The surface that this nanobody covers on the Acinetobacter sulfur relay protein TusB/DsrH combines a largely hydrophobic helical face with the exposed edge of a β-sheet, and charged residues line its rim. The complexes described here are computer models, and every binding outcome is a prediction drawn from them rather than a measurement.

Target sequence: MSNHTLYLIQSNYAATAQILEQLAQIYTPVDQIILMGEAVLQLEHSFLQNLPQIYMLENDAELLTQPLPDQVKLVNFADFADLCLGFNRCISMK

Starting nanobody: QVQLVESGGGLVQAGGSLRLSCAASGFTLEVLFNAWFRRAPGKEREFVAYIRVSDGITEYTDSVKGRFTISRDHAKNTVSLQMNSLRPEDTAVYYCAKLALSGPFVNFYWGQGTRVTVSA

This is the structural model for those sequences.
């Protein structure tokens, strides 16, 4: 499968909701998303719940109190570094 | 040109300590993470530690927890890795890395590496 863009979301809770609305307008099936920091707290946002897979930095998953959905794939930092190399571009959403 | 330069490597006996430093020359990009990776002979590069710039949170690979400490000197724009209670298994070339923004784009930037050898 062709990997076009990896979207990095590391915004605070409120800003993440706005960013997810924007991302819903540009996201394509060959793109992927990684959640980091407080952004992980928006995991229940409707846009994210419709995706088949979402990456999450594993240390930040400790912010969540409920079991992770099957669509969430945890990555450590080495995996994250390798993941970035697998896409045509990596974009930080703000 | 952007250049990351590691220093502080060397030969040390098991149980000893070393302090690695990473200096940046010409690096003006907005940094998201500072990290250390290592590559042991014949093995793949592995993550050692990071410090996230936005909130200062640190993370370590399990094998070094409690023995290694990553820190950042904001005034000097340097990143260090204090390595205590060294073991032969820590023998590797250690690489400083930065995840940084170039406009909206994010890339990893790597140093050339510094060799650490831990003798039994």
């Amino acid at each position: 499968m062709s990997n076009h863009t990896l979207y990095l979301i590391q915004s605070n809770y409120a800003a993440t909701a706005q960013i997810l609305e924007q991302l819903a307008q540009i996201y394509t099936p060959v793109d992927q998303i990684i959640l980091m920091g407080e952004a992980v707290l928006q995991l229940e946002h409707s846009f994210l719940q419709n995706l088949p897979q979402i990456y999450m930095l594993e240390n930040d998953a400790e912010l969540l109190t409920q079991p992770l959905p099957d669509q969430v794939k945890l990555v450590n930092f080495a995996d994250f570094a390798d993941l970035c190399l697998g896409f045509n571009r990596c974009i930080s959403m703000k | 040109q952007v250049q990351l330069v590691e220093s502080g490597g060397g030969l040390v006996q098991a149980g000893g300590s070393l302090r690695l430093s990473c200096a940046a020359s010409g690096f003006t990009l907005e940094v998201l993470f500072n990290a250390w990776f290592r590559r042991a002979p014949g093995k793949e590069r592995e993550f050692v530690a990071y410090i996230r710039v936005s909130d200062g949170i640190t993370e370590y690979t399990d094998s070094v927890k409690g023995r290694f400490t990553i820190s950042r000197d904001h005034a000097k724009n340097t990143v260090s890795l204090q390595m205590n209670s060294l073991r032969p298994e820590d023998t590797a070339v250690y690489y400083c890395a930065k995840l940084a923004l170039s406009g909206p784009f994010v890339n990893f930037y790597w140093g050339q590496g510094t060799r650490v050898t831990v003798s039994a």

Residues are numbered sequentially along each chain, not by an antibody scheme. At the start, the binder's F33, A35, F37, F47, Y50 and F108 surround target F77, while CDR3 pairs its backbone with target C90 and S92. Salt bridges join the binder's E30, R45 and R52 to target K94, D82 and D60, respectively. Each candidate carries replacements in the binder and is compared with the parent sequence, the best design so far.

The first candidate, R52S in CDR2, scores far below the parent sequence. Arginine reaches target D60 to form a salt bridge, whereas serine is short and uncharged. The candidate has no reliable binding pose, so loss of the charge pair is an inferred cause.

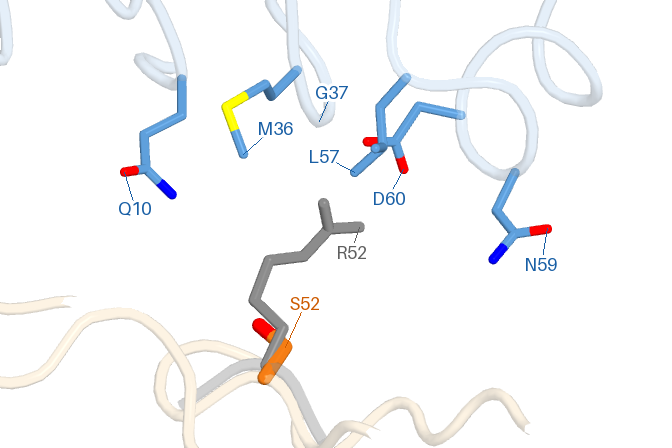
R52S is shown near target Q10, N59 and D60, with the old side chain in gray, the new one in orange and target residues in blue. Dashes in these pictures mark polar contacts in a single prediction; the text follows the consensus of the predictions, so the two can differ.

With F105I+V106L in CDR3, predicted affinity is lower. F105 originally lies against target R89 and I91, and V106 touches target L8, C90 and S92 while hydrogen bonding to the C90 backbone. The new complex is uncertain. A longer leucine might crowd the paired strands, but the two replacements are not tested separately.

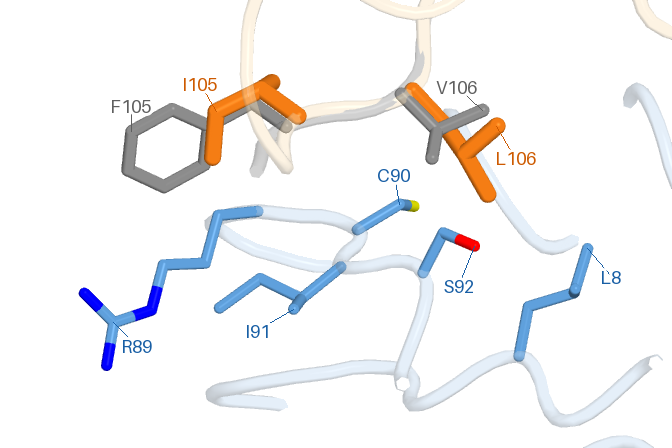
F105I+V106L is shown beside target L8 and R89 through S92.

R52L+F105Y is computed to be strongly unfavorable. Leucine cannot form the salt bridge to target D60, and tyrosine adds a hydroxyl to the ring that rests on target R89 and I91. No dependable pose emerges. Since losing R52 alone is already costly, the result says little about the tyrosine.

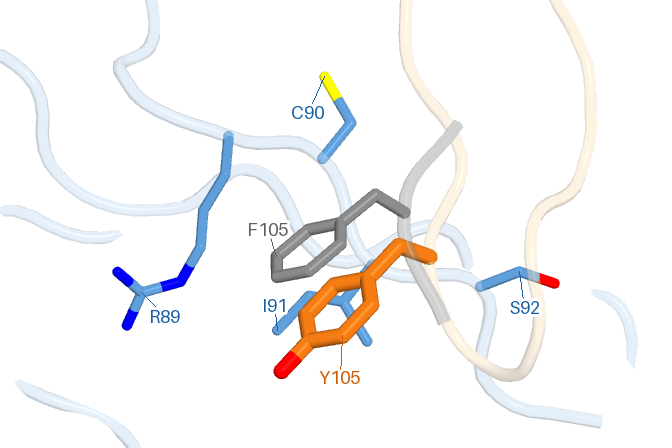
F105Y is shown with target R89, C90, I91 and S92.

For V106I+F108Y, the modelled interface deteriorates sharply, and the binder cannot be placed with confidence. Isoleucine adds a carbon beside target L8, while tyrosine puts a hydroxyl on the CDR3 ring that meets target F77, A81 and C84. One or both sites may be too snug for even these conservative replacements.

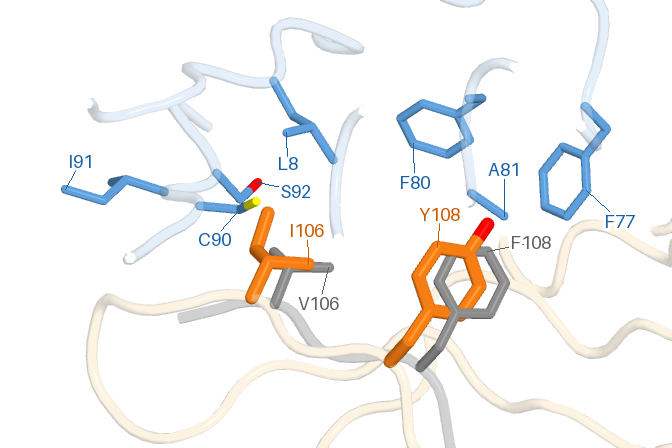
V106I+F108Y is shown among target L8, F77, F80, A81 and C90.

The candidate R52T+L99Y has much lower predicted affinity. Threonine removes the charge facing target D60, and tyrosine puts a bulky ring where CDR3 residue L99 touches target F80. The resulting pose is doubtful, and the missing arginine could account for the decline whatever the tyrosine does.

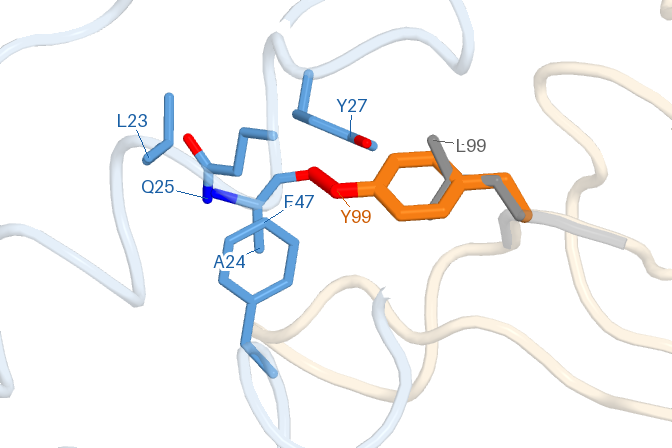
L99Y is shown near target L23, A24, Q25 and Y27, with the old binder superimposed on the new pose.

F33N+V106Q is predicted to be very harmful. F33 in CDR1 covers target M36, L57 and F77, and V106 sits against target L8. Amides are costly to bury without hydrogen bond partners, which plausibly makes them a poor match for these nonpolar patches, although the model is too uncertain to show new contacts.

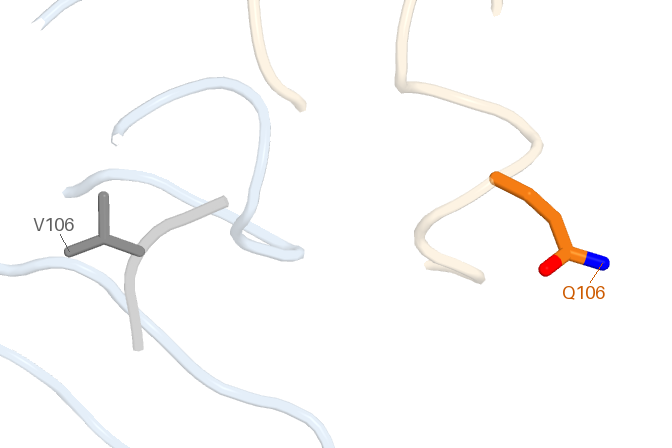
V106Q is shown with the old binder overlaid on the new pose and no target residue close enough to draw.

R52T+F108W scores far below the parent sequence. It removes the partner of target D60 and introduces a larger ring where F108 meets the target's helical face. With no trustworthy pose, any effect of tryptophan cannot be distinguished from the loss of arginine.

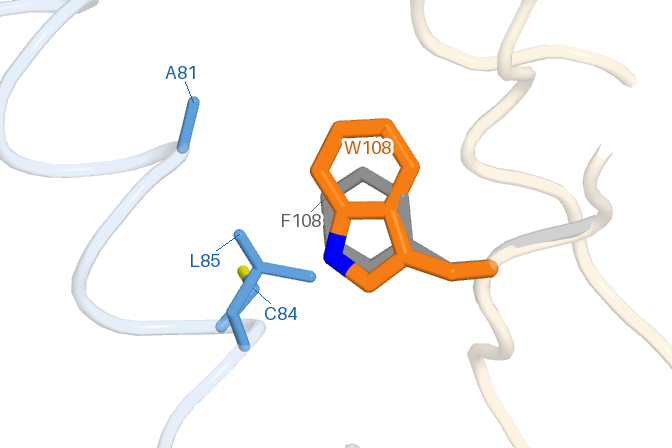
F108W is shown near target A81, C84 and L85, with the old binder superimposed on the new pose.

The CDR3 replacement P104R leaves predicted affinity about the same. Arginine keeps the backbone hydrogen bond to target S92 and adds contact with target I91. A main-chain bond can survive a very different side chain, which may explain this tolerance. The starting design remains the parent sequence.

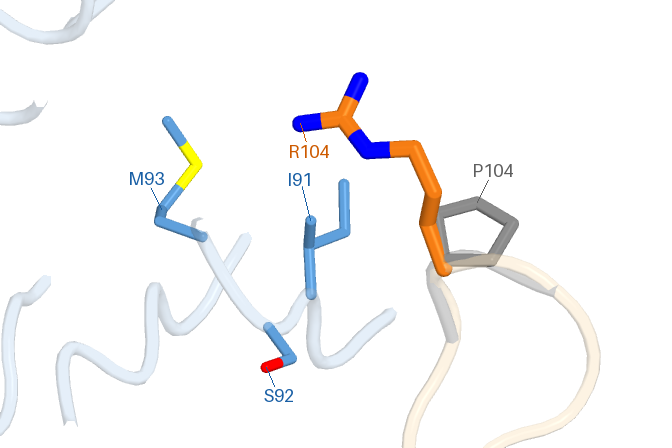
P104R is shown beside target I91, S92 and M93.

S54I+V106L is computed to be highly unfavorable. In the parent sequence, S54 in CDR2 only brushes target Q10, while V106 fits against target L8, C90 and S92. Both replacements add bulk, and the binder's position becomes uncertain. A second decline with L106 supports the idea of limited room at the sheet edge, though isoleucine near the polar Q10 may also contribute.

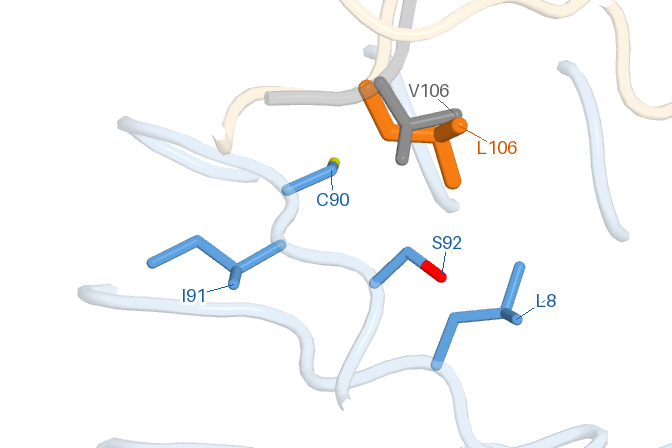
V106L is shown with target L8, C90, I91 and S92.

With L101E in CDR3, the modelled interface improves greatly. Leucine only grazes target S92 and K94, whereas glutamate forms a salt bridge with that lysine, already a partner of the binder's E30. Elsewhere, the binder's F37 loses contact with target A81, and target S92 loses its backbone bond to P104 and its contact with V106. Placing a complementary charge at the rim appears to outweigh these losses. This candidate becomes the parent sequence.

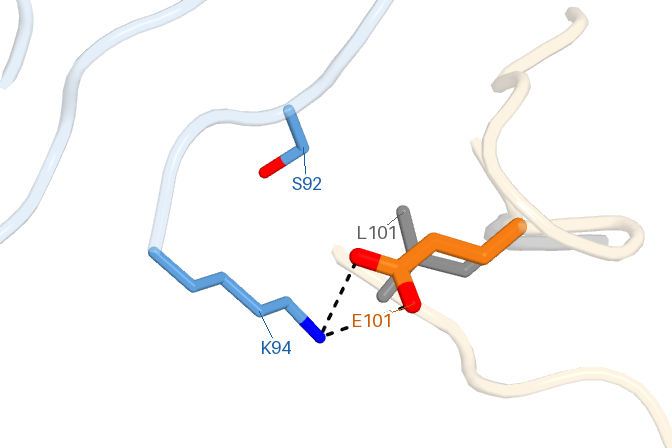
L101E is shown with target S92 and K94.

Predicted affinity is much lower for F33Y+F108L. Tyrosine stays on target M36 and F77 but no longer touches L57. F108, which in the parent sequence spans target F77, F80, A81 and C84, gives way to a leucine that reaches only A81. The three contacts lost with L101E return, but do not rescue the candidate. Thinner packing against the helix is a likely explanation, although the paired replacements leave each one's share unresolved.

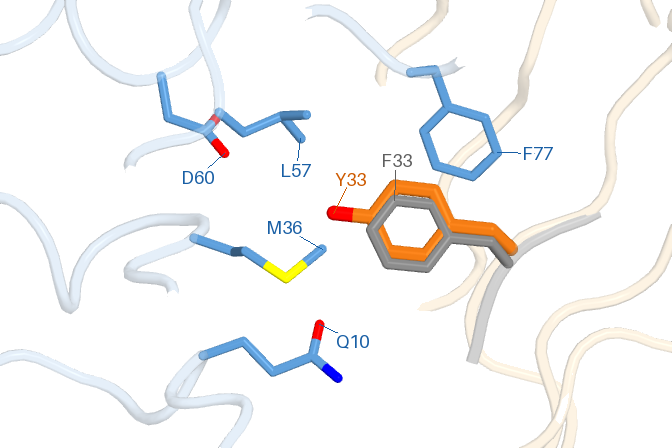
F33Y is shown among target Q10, M36, L57, D60 and F77.

F105I+V106A scores above the parent sequence. Isoleucine keeps the contact with target R89 and gives up I91, while alanine loses the packing against target L8 and C90 but retains the backbone bond to C90. Meanwhile, P104 regains its backbone bond to target S92, and the binder's framework residue W110 comes to rest on target A81. Smaller side chains may let CDR3 settle more comfortably along the sheet edge. The earlier decline when I105 accompanies the larger L106 fits that reading, but that candidate also lacks E101, and neither replacement is tested alone. Both are carried forward with L101E in the new parent sequence.

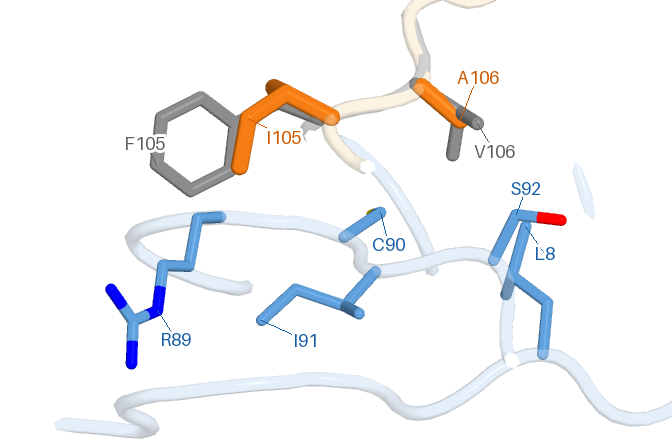
F105I+V106A is shown beside target L8 and R89 through S92.

P104I is predicted to be harmless, with no clear benefit. Like arginine at this position, isoleucine preserves the backbone hydrogen bond to target S92 and picks up a contact with target I91. A charged and a nonpolar side chain thus each match proline, suggesting that this position contributes mainly through its main chain. The parent sequence keeps P104.

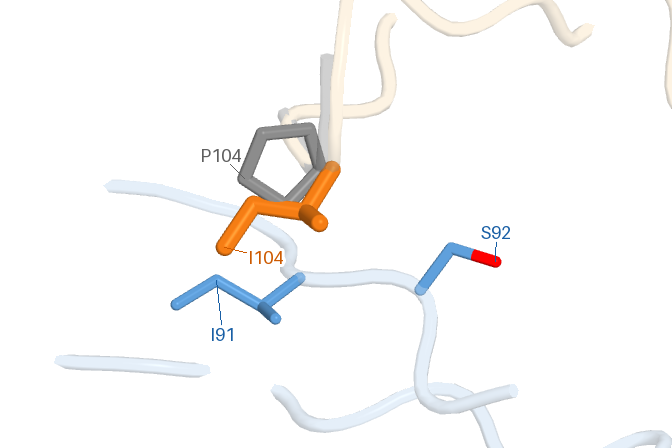
P104I is shown next to target I91 and S92.

The candidate F33Y+T58I scores about level with the parent sequence. Tyrosine maintains the contact with target F77 but loses those with M36 and L57. Position 58 in CDR2 makes no consistent contact with the target as either threonine or isoleucine. An aromatic ring against F77 may be enough at position 33, which also points toward F108L as the main cause of the decline with F33Y+F108L. Neither replacement is retained.

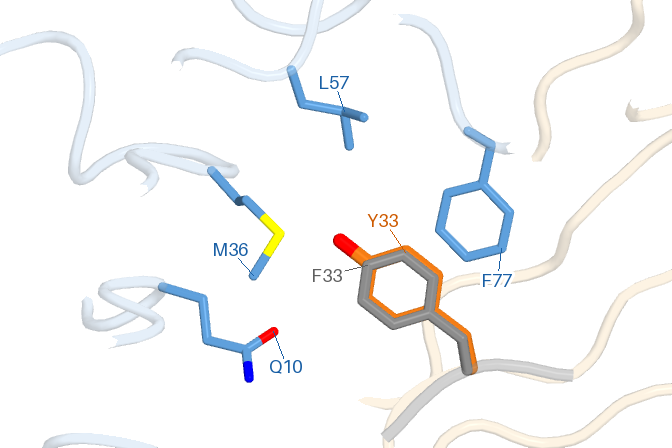
F33Y is shown with target Q10, M36, L57 and F77.

For F33Y+E101L, predicted affinity is essentially unchanged. Leucine gives up the glutamate's salt bridge to target K94 and hydrogen bond to target S92, and simply rests against S92. Tyrosine loses target L57, keeps M36 and F77, and this time both touches and hydrogen bonds to target Q10, which also gains a contact with the binder's R52. The even result is notable given the large gain from L101E. The new interactions at Q10 may compensate, or the altered CDR3 may depend less on the glutamate. The parent sequence stays as it is.

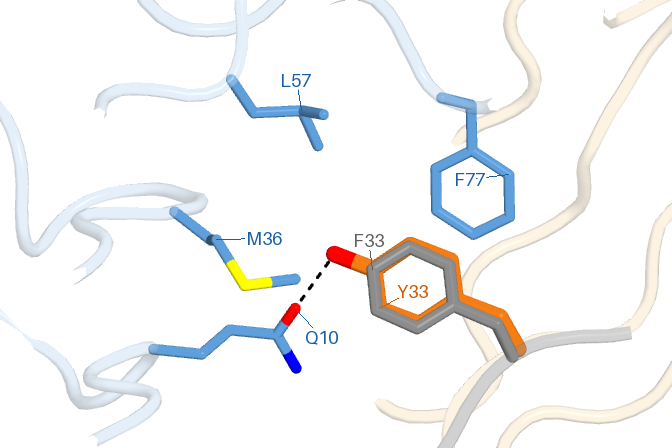
F33Y is shown beside target Q10, M36, L57 and F77.

With F108S, the modelled interface deteriorates severely. The phenylalanine ring covers target F77, F80, A81 and C84, whereas serine touches only target L85, and the binder shifts on the surface. Its F33 leaves target M36 and L57 for F80, A81 and C84, and its E30 loses the salt bridge to target K94. This single replacement isolates the importance of F108, whose ring appears to hold the rest of the interface in register.

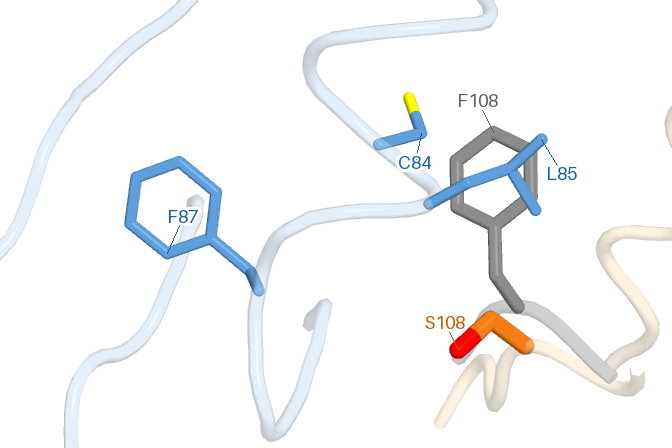
F108S is shown near target C84, L85 and F87, with the old binder superimposed on the new pose.

The best design overall is the starting nanobody with L101E+F105I+V106A, all in CDR3. It scores far above the start, and its interface is modelled with confidence.

Final nanobody: QVQLVESGGGLVQAGGSLRLSCAASGFTLEVLFNAWFRRAPGKEREFVAYIRVSDGITEYTDSVKGRFTISRDHAKNTVSLQMNSLRPEDTAVYYCAKLAESGPIANFYWGQGTRVTVSA

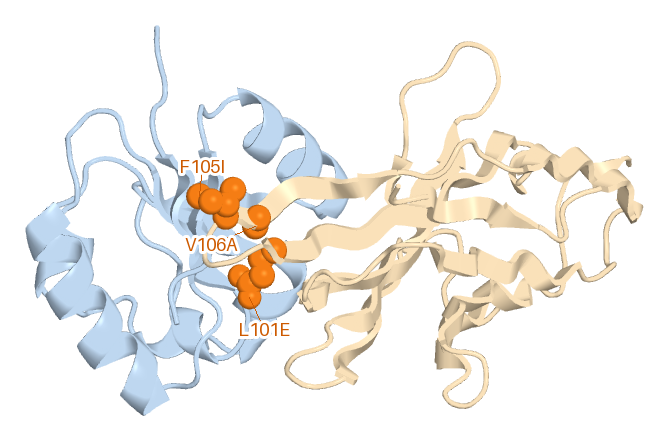
The whole final complex is shown with the target in pale blue, the binder in pale orange and the side chains of L101E+F105I+V106A as orange spheres.

Against this target, the predictions favor an aromatic core over the helical face. Phenylalanine at binder position 108 covers target F77, F80, A81 and C84, supported by the binder's F33, F37, F47, Y50 and L99. Serine at 108 is predicted to be very harmful, and leucine, tyrosine and tryptophan there appear only in much poorer candidates, each alongside another replacement. Position 33 seems to accept phenylalanine or tyrosine.

At the rim, the models prefer complementary charges. Every candidate that removes R52 from opposite target D60 scores far lower. Glutamate at 101, facing target K94, gives a large predicted gain, though it can be given up without clear cost alongside F33Y in the final background. The salt bridges from E30 and R45 persist in the final design, but neither residue is tested by replacement.

Along the sheet edge, the predictions favor backbone pairing with target C90 and S92 over added side-chain bulk. Position 104 tolerates proline, arginine or isoleucine, and the preferred combination beside it is isoleucine at 105 with alanine at 106. Leucine, isoleucine and glutamine at 106 occur only in poorer candidates, so the models argue against enlarging that residue, as they do against removing the arginine at 52 or the phenylalanine at 108.